The target is a DUF952 domain-containing protein from Acidimicrobiales. Its binding site centres on a short helical stretch with an exposed leucine and glutamate, bordered by loops and nearby aromatic side chains. The starting binder was a helical minibinder of 78 residues.

Target sequence: MALDELRPDALYHLASSAEWAEHQAAGEIAPPSLGLEGFVHCSYGRQVAGTVEKHFAGATDLLVLELDPSALGDVALVEEDSYGSGQAFPHAYGPIPVAAVVASVRVR

Starting binder: GSEELDRRFEEFLKKYRGKLSNPSALDTMVEVFKKYPEELKRRALKELEENPENINEKIKKYFREFKKEFPDEVPPLQ

Predicted complex (target, then binder):
Amino acid sequence: MALDELRPDALYHLASSAEWAEHQAAGEIAPPSLGLEGFVHCSYGRQVAGTVEKHFAGATDLLVLELDPSALGDVALVEEDSYGSGQAFPHAYGPIPVAAVVASVRVR
Amino acid sequence: GSEELDRRFEEFLKKYRGKLSNPSALDTMVEVFKKYPEELKRRALKELEENPENINEKIKKYFREFKKEFPDEVPPLQ
């Protein structure tokens, strides 16, 4: 799927298929950023192409996981510029339940 | 040397696994720690081992310091 076909205001998390399988087995998306930074990195659809280019340029296995923001429960979603790019990204301050994932789409 | 510091950090995390907010990331935390400058490794271990309270906040504190000083050494976290 072309990255410019993602809905611009929809919420996404990027993961390899191996990472997604681990999340499904655990029941939650709790990647290392949660422990090291305190949050999970997310992207709005309009930001995904830039994120892929900057951080995943060489990836041969990449999924976008579309998230239902209403299914995050008590996990706060905070827009922050942790990259220093001048653009704020959505950060989830807690593990994201797998039940919040409404679609998984291969983009690499 | 630096390999001893890496082993001590891993042993510390295993000992306090029940207090980690994200214990499934233990192996990744060790791999990130291996990239820390030796001085930063020693400061982090000294604080953690001498006062094993607020472990999760201390881990985030030292990662933030590493990221600030060596942003090109930080692995992609997603």

All structures and outcomes here are predictions from a structural model, plausible but not verified by experiment.

At the outset, the binder's Asn22 hydrogen-bonded to the backbone of target Pro31. On the binder's second helix, Ala25 and Thr28 rested on target Pro32, and Met29 covered target Gly35 and Leu36. From its fourth helix, Lys60 and Phe63 lay against target Leu36 and Glu37, while Lys67 formed a salt bridge with that glutamate. In its tail, Leu77 met target Ser33, Leu36 and Glu37, and Gln78 leaned on target Phe56. Every mutation below was made in the binder and judged against the baseline, the best design up to that point.

The Asn22Ser/Lys60Arg/Lys67Tyr mutant was predicted to bind about as tightly as the baseline. Ser22 kept the hydrogen bond to target Pro31, added one to the backbone of target Ala30 and touched target Leu34. Arg60 extended to target Gly38, while Tyr67 traded the salt bridge for contact with target Tyr83. The binder's Leu77 left its original partners for target His41. Gains and losses may have cancelled, and the baseline stayed.

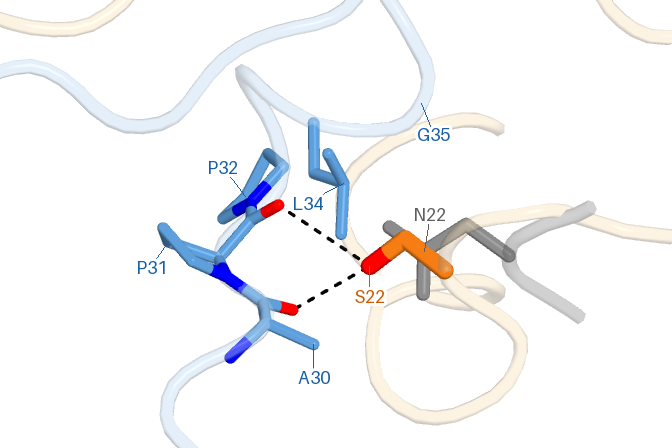
Asn22Ser beside target Ala30, Pro31 and Leu34, with the old side chain in gray, the new one in orange and target residues in blue. Each close-up shows one of several predicted models, with close polar atoms joined by dashes; only those that persist from model to model count as bonds in the text.

Following Ser24Asp/Leu77His/Gln78Met, computed affinity decreased. The pose shifted, and Asp24 lost the serine's glancing contact with target Ala30. The tail residues roughly swapped partners: His77 moved to target Phe56, and Met78 took over target Ser33 and Leu36 while also reaching Pro32. The more polar histidine may have suited the leucine's place poorly, though none of the mutations was isolated.

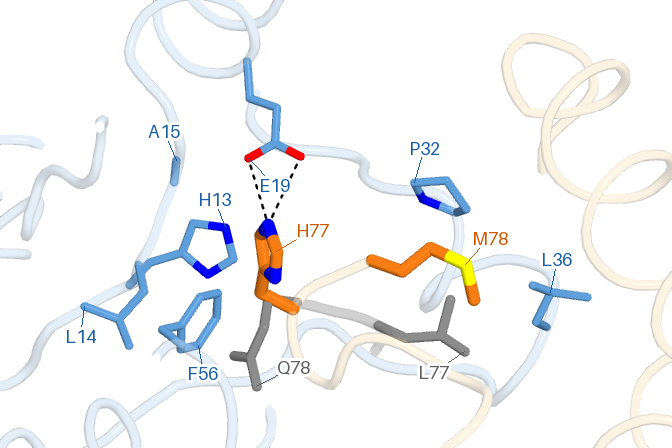
Gln78Met and Leu77His with target Pro32, Leu36 and Phe56.

With Met29Ile/Leu77Phe present, the binder's modelled grip held, and the baseline was unchanged. The shorter Ile29 kept target Leu36 but let go of Gly35. Phe77 stayed on target Ser33 and Leu36, exchanging Glu37 for Pro32, and the binder's Gln78 picked up target Leu14. Both replacements were hydrophobic, which probably allowed them to cover much the same patch.

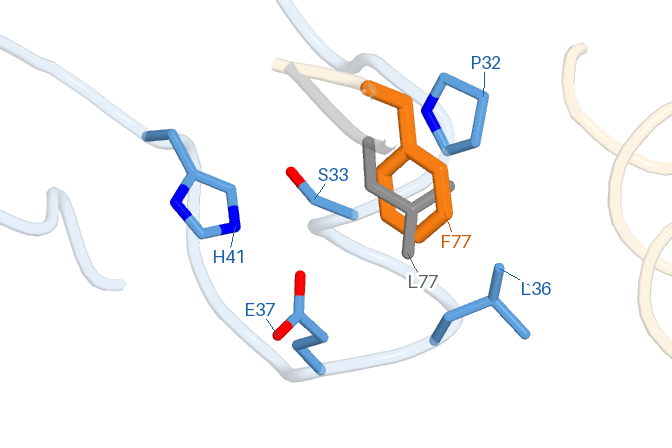
Leu77Phe among target Pro32, Ser33, Leu36 and Glu37.

Asn22Asp/Thr28Ile/Gln78Leu came out as strongly affinity-reducing in the prediction. The model could not place this mutant reliably, so there were no new contacts to read. Aspartate cannot donate a hydrogen bond as asparagine can, which might have mattered beside the backbone of target Pro31. The changes facing target Pro32 and Phe56 could equally have been responsible.

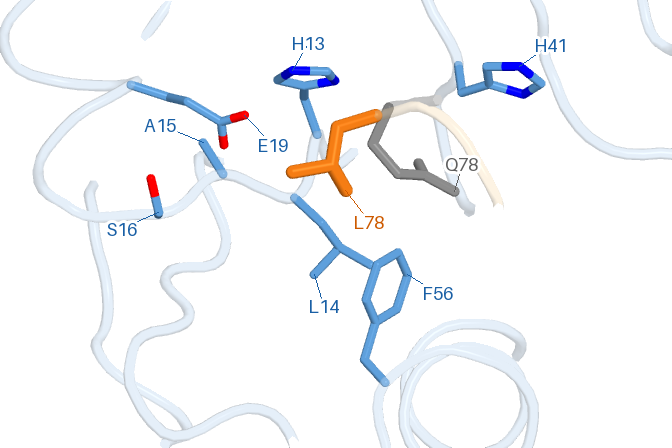
Gln78Leu near target Leu14, His41 and Phe56.

With Lys60Arg/Gln78Arg in place, the modelled binder appeared to match the baseline. Arg60 lay on target Leu36 and Glu37 as the lysine had. Arg78 kept target Phe56, formed a salt bridge with target Glu19 and hydrogen-bonded through its backbone to target Ser33 and His41. Polar bonds made by a flexible terminus often barely repay the cost of ordering it and displacing water, which may be why these brought no gain. The mutations were not kept.

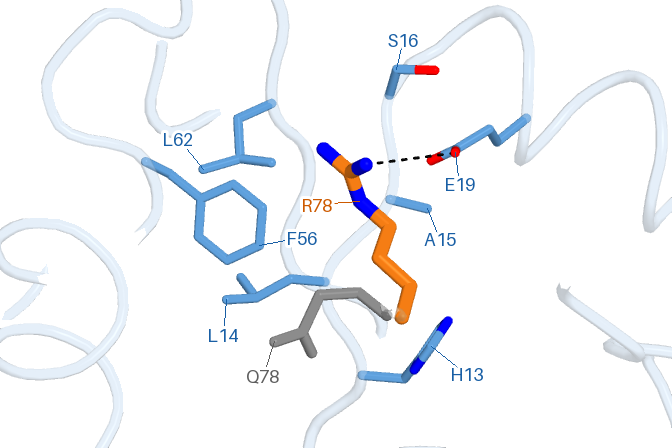
Gln78Arg with target Leu14, Glu19 and Phe56.

In the Ala25Leu/Phe63Ala/Gln78His mutant, the predicted interaction was greatly weakened, and no dependable binding mode emerged. Ala63 removed the ring that had covered target Leu36 and Glu37, while Leu25 added bulk where a methyl group had met target Pro32. A cavity and crowding were both plausible causes, and neither could be separated from the histidine replacing the glutamine next to target Phe56.

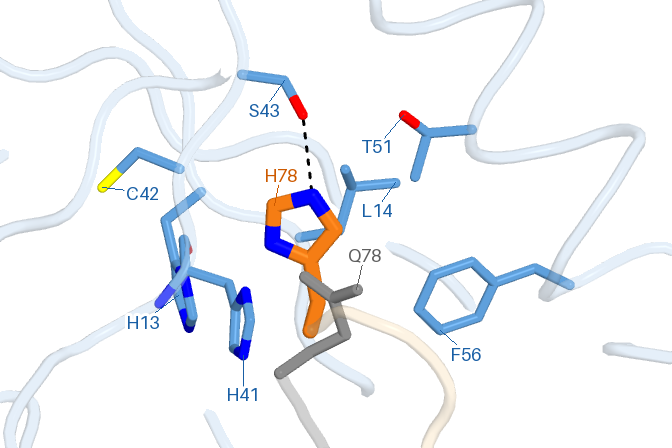
Gln78His near target His13, His41 and Phe56.

The Asn22Val/Val30Ile/Glu49Met mutant was expected to bind far more tightly than the baseline. Val22 gave up the hydrogen bond to target Pro31 and nestled against target Ala30, Leu34 and Gly35, a largely nonpolar surface suited to a small hydrophobic side chain. The binder's Ser24 now hydrogen-bonded to the backbone of target Ala30, and its Thr28 reached target Leu36, although its Lys60 lost target Glu37. Positions 30 and 49 of the binder had no lasting target contact before or after. Valine offered the most visible explanation, but the other mutations may have helped through the binder's fold. All three entered the new baseline.

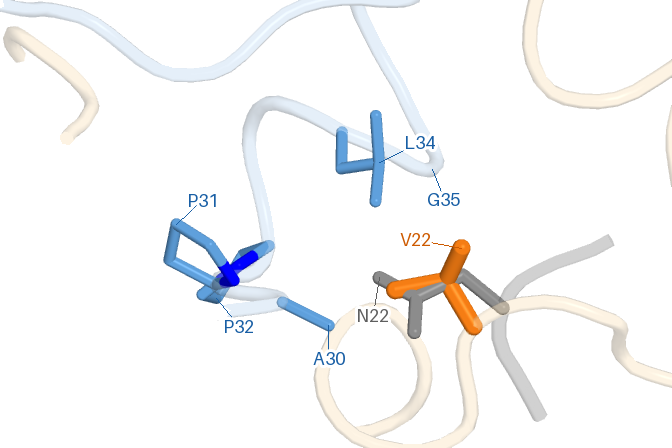
Asn22Val beside target Ala30, Pro31, Leu34 and Gly35.

After Lys58Leu/Lys67Glu, computed affinity increased, and this mutant became the baseline. The contacts did not explain the gain. Glu67 replaced the salt bridge to target Glu37 and a contact with target Tyr83 with an apparently unfavorable pairing of negative charges, and the binder's Val22 slipped off target Ala30. Neither residue at binder position 58 engaged the target, so any benefit from leucine was presumably indirect, perhaps a steadier fourth helix.

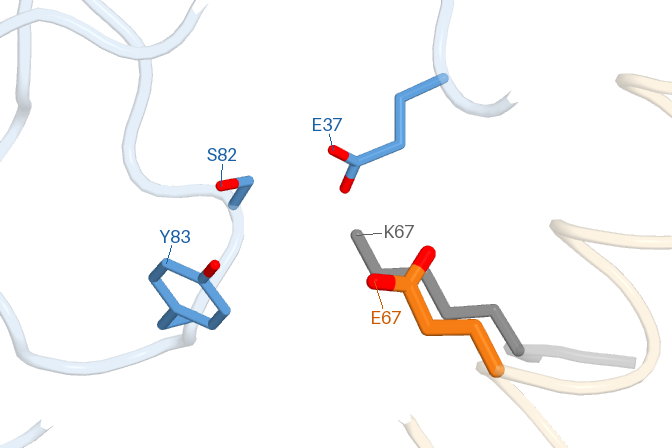
Lys67Glu near target Glu37, Ser82 and Tyr83.

Once Met29Leu/Leu77Asn was introduced, the predicted hold loosened greatly. Leu29 retained target Leu36 but not Gly35, and Asn77 abandoned target Ser33, Leu36 and Glu37 for His41. The binder's Ser24 also lost its hydrogen bond, though its Glu67 gained one to target Tyr83. Since losing Gly35 had been tolerated in the Ile29 mutant, the small polar residue at binder position 77 was the likelier cause.

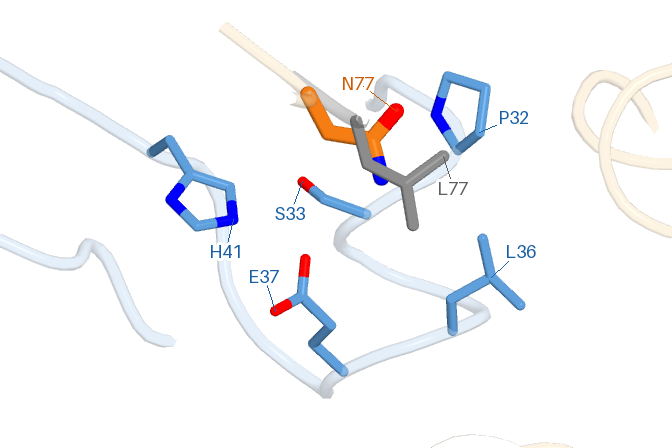
Leu77Asn with target Ser33, Leu36, Glu37 and His41.

The model marked Phe63Leu/Pro76Ala/Leu77Phe as sharply affinity-reducing and gave no trustworthy complex. Phe77 had been tolerated earlier, which directed suspicion to the other changes. Leu63 offered less surface than the ring to target Leu36 and Glu37, and Ala76 may have freed a tail stiffened by proline, which had only grazed target His55.

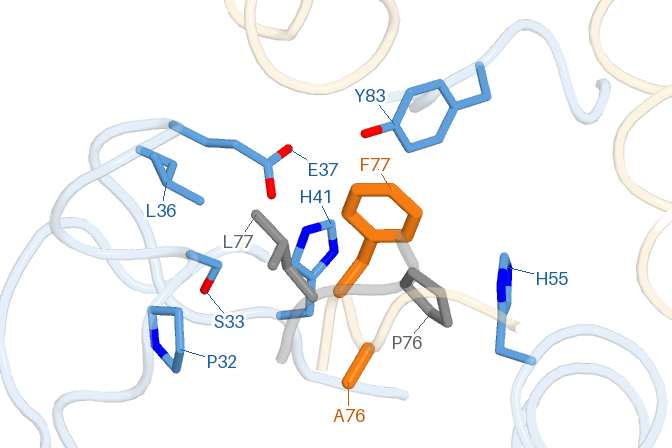
Leu77Phe and Pro76Ala with target Ser33, Leu36, His55 and Tyr83.

Carrying Lys14Arg/Glu67Lys, the binder appeared level with the baseline in the prediction and did not replace it. Binder position 14 stayed clear of the target, while Lys67 restored the salt bridge to target Glu37. Turning a repulsion into an attraction achieved little, perhaps because water screened the pair. This hinted that Leu58 had supplied the earlier gain.

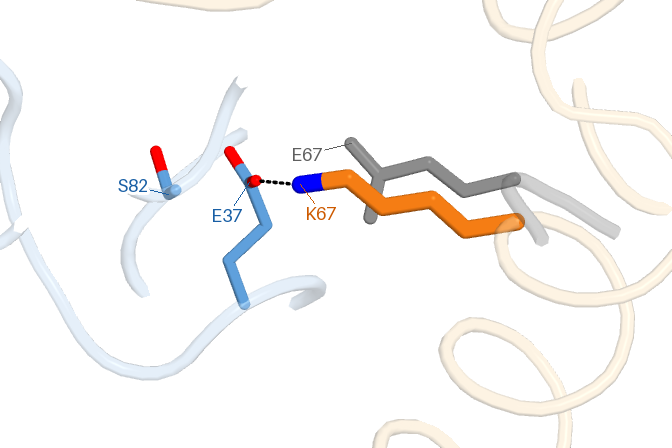
Glu67Lys near target Glu37 and Ser82.

In the Ala44Phe/Glu67Lys mutant, the modelled interaction was preserved, again leaving the baseline in place. Phe44, like the alanine, did not engage the target, and Lys67 paired with target Glu37. The binder's Ile59 settled on target Leu36 as its Lys60 moved from there to Glu37, a local rearrangement with no evident benefit.

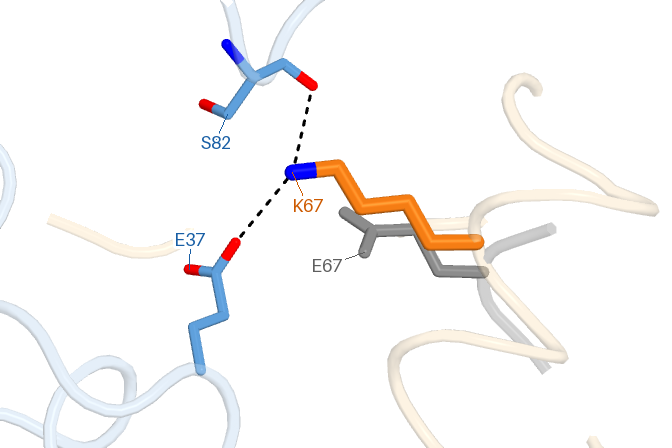
Glu67Lys alongside target Glu37 and Ser82.

The Asn56Asp/Glu67Lys mutant was predicted to bind less tightly than the baseline. Lys67 regained the salt bridge and touched target Tyr83, while binder position 56 remained out of contact. However, the binder's Ala25 slid from target Pro32 to Gly35 and Leu36, and its Met29 lost target Gly35. As Lys67 had been harmless in the preceding mutants, Asp56 was the probable cause, acting indirectly.

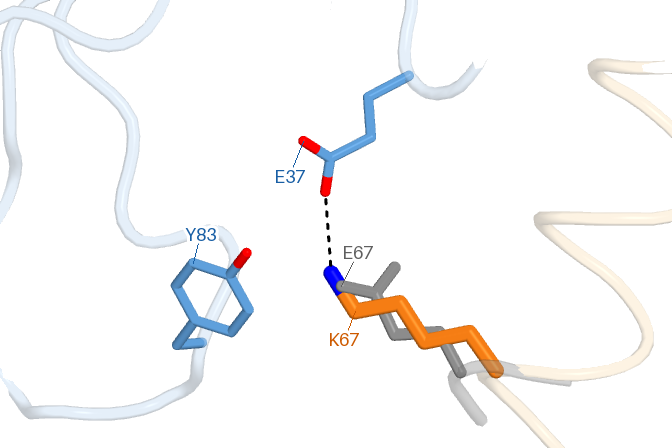
Glu67Lys with target Glu37 and Tyr83.

With Glu67Lys/Phe70Tyr, computed affinity was maintained. Lys67 bridged to target Glu37 and also hydrogen-bonded to the backbone of target Ser82, whereas Tyr70, like the phenylalanine, found no steady partner on the target. Polar bonds from this lysine again seemed to count for little, and the baseline kept Glu67.

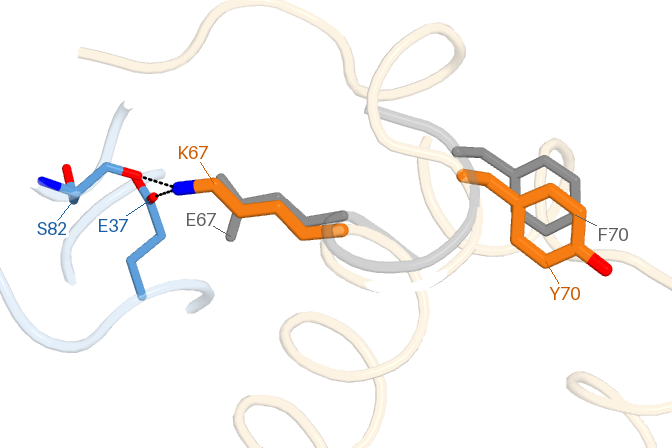
Glu67Lys and Phe70Tyr near target Glu37 and Ser82.

When Lys14Arg/Asn56Asp was present, the expected hold loosened drastically, and the model found no convincing placement. Neither binder position had been in steady contact with the target, so the contacts gave no explanation. Arg14 had been tolerated before, whereas both mutants with Asp56 had suffered. The aspartate may have disturbed the fourth helix or added unwelcome charge opposite an acidic site.

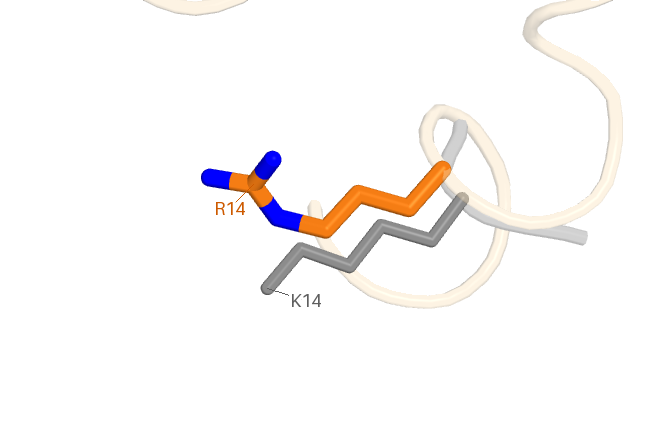
Lys14Arg, with no target residue near enough to be drawn.

Val32Thr/Lys60Glu/Glu67Gly registered as affinity-reducing in the model. Thr32 sat more firmly on target Leu36 than the valine had, but Glu60 left that leucine for target Glu37 and Gly38, and Gly67 made no lasting contact. The binder's Leu77 also lost target Leu36, and its Ser24 lost the bond to target Ala30. Charge repulsion at binder position 60, thinner coverage of the target leucine and a helix-weakening glycine could each have contributed.

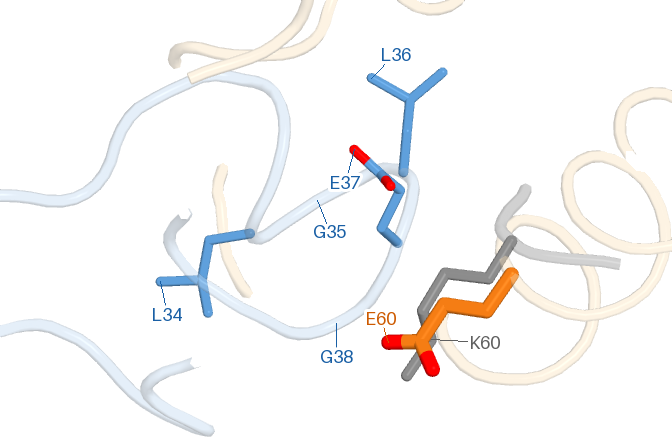
Lys60Glu beside target Leu36, Glu37 and Gly38.

With Met29Gln/Phe63Tyr/Leu77Phe in place, the binder appeared to fall far short of the baseline's predicted affinity. The contacts changed modestly: Gln29 kept target Leu36 but lost Gly35, Tyr63 retained the phenylalanine's partners, and Phe77 exchanged target Glu37 for Pro32 as before. The likely cost was burying an amide and a hydroxyl around target Leu36, where nonpolar side chains had been.

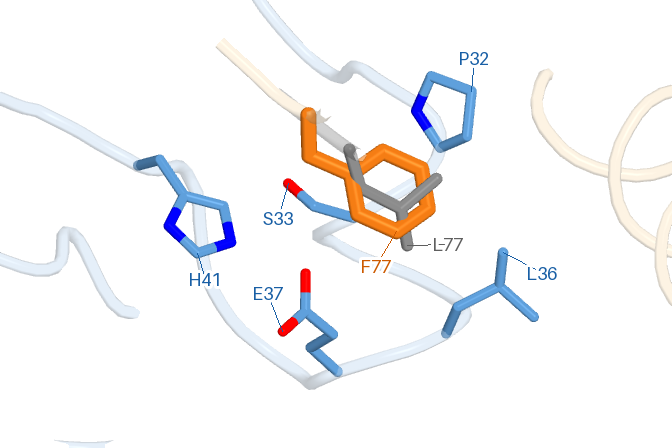
Leu77Phe with target Pro32, Ser33, Leu36 and Glu37.

In the Met29Phe/Ile59Met mutant, the computed interaction was weakened. Phe29 touched target Leu36 but not Gly35, and Met59 only brushed target Leu36, where the isoleucine had brushed both. The binder's Val22 regained target Ala30 without making up the difference. A rigid ring may have followed this surface less well than methionine, though the change at binder position 59 could also have been responsible.

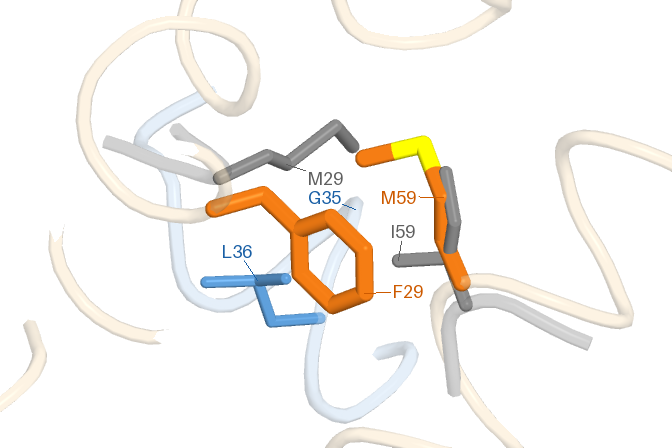
Met29Phe and Ile59Met against target Gly35 and Leu36.

The best design overall was therefore Asn22Val/Val30Ile/Glu49Met/Lys58Leu/Lys67Glu, predicted to bind far better than the starting binder, with a confidently modelled interface.

Final binder: GSEELDRRFEEFLKKYRGKLSVPSALDTMIEVFKKYPEELKRRALKELMENPENINELIKKYFREFEKEFPDEVPPLQ

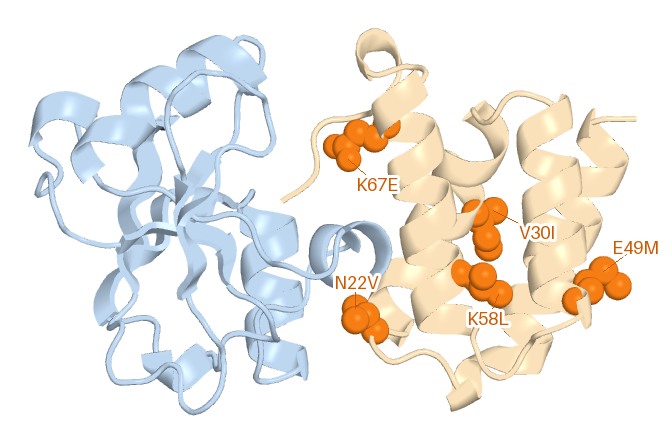
The whole final complex, with the target in pale blue, the binder in pale orange and the side chains that differ from the start as orange spheres.

The predictions favor a binder that surrounds target Leu36 with nonpolar surface, chiefly from its Met29, Phe63 and Leu77, supported by Thr28 and the long stem of Lys60. Phenylalanine was the preferred residue at binder position 63 and methionine at 29, though isoleucine at 29 was tolerated together with phenylalanine at 77. Beside that core, the favored arrangement has a small hydrophobic residue at binder position 22 against target Leu34 and Gly35, a serine at 24 bonded to the backbone of target Ala30, and compact side chains at 25 and 28 over target Pro32. Binder position 60 accepted lysine or arginine, and 78 accepted glutamine or arginine beside target Phe56. Away from the interface, the binder's Ile30, Met49 and Leu58 accompanied the gains and are worth retaining.

The predictions argue against polar replacements at binder positions 29, 63 and 77, a smaller side chain at 63, and acidic residues at 22, 24, 56 and 60, with the caution that each was tried alongside other mutations. Salt bridges from binder positions 67 and 78 brought no predicted advantage, so close nonpolar packing on the target's short helical stretch appears to matter more than pairing its charges.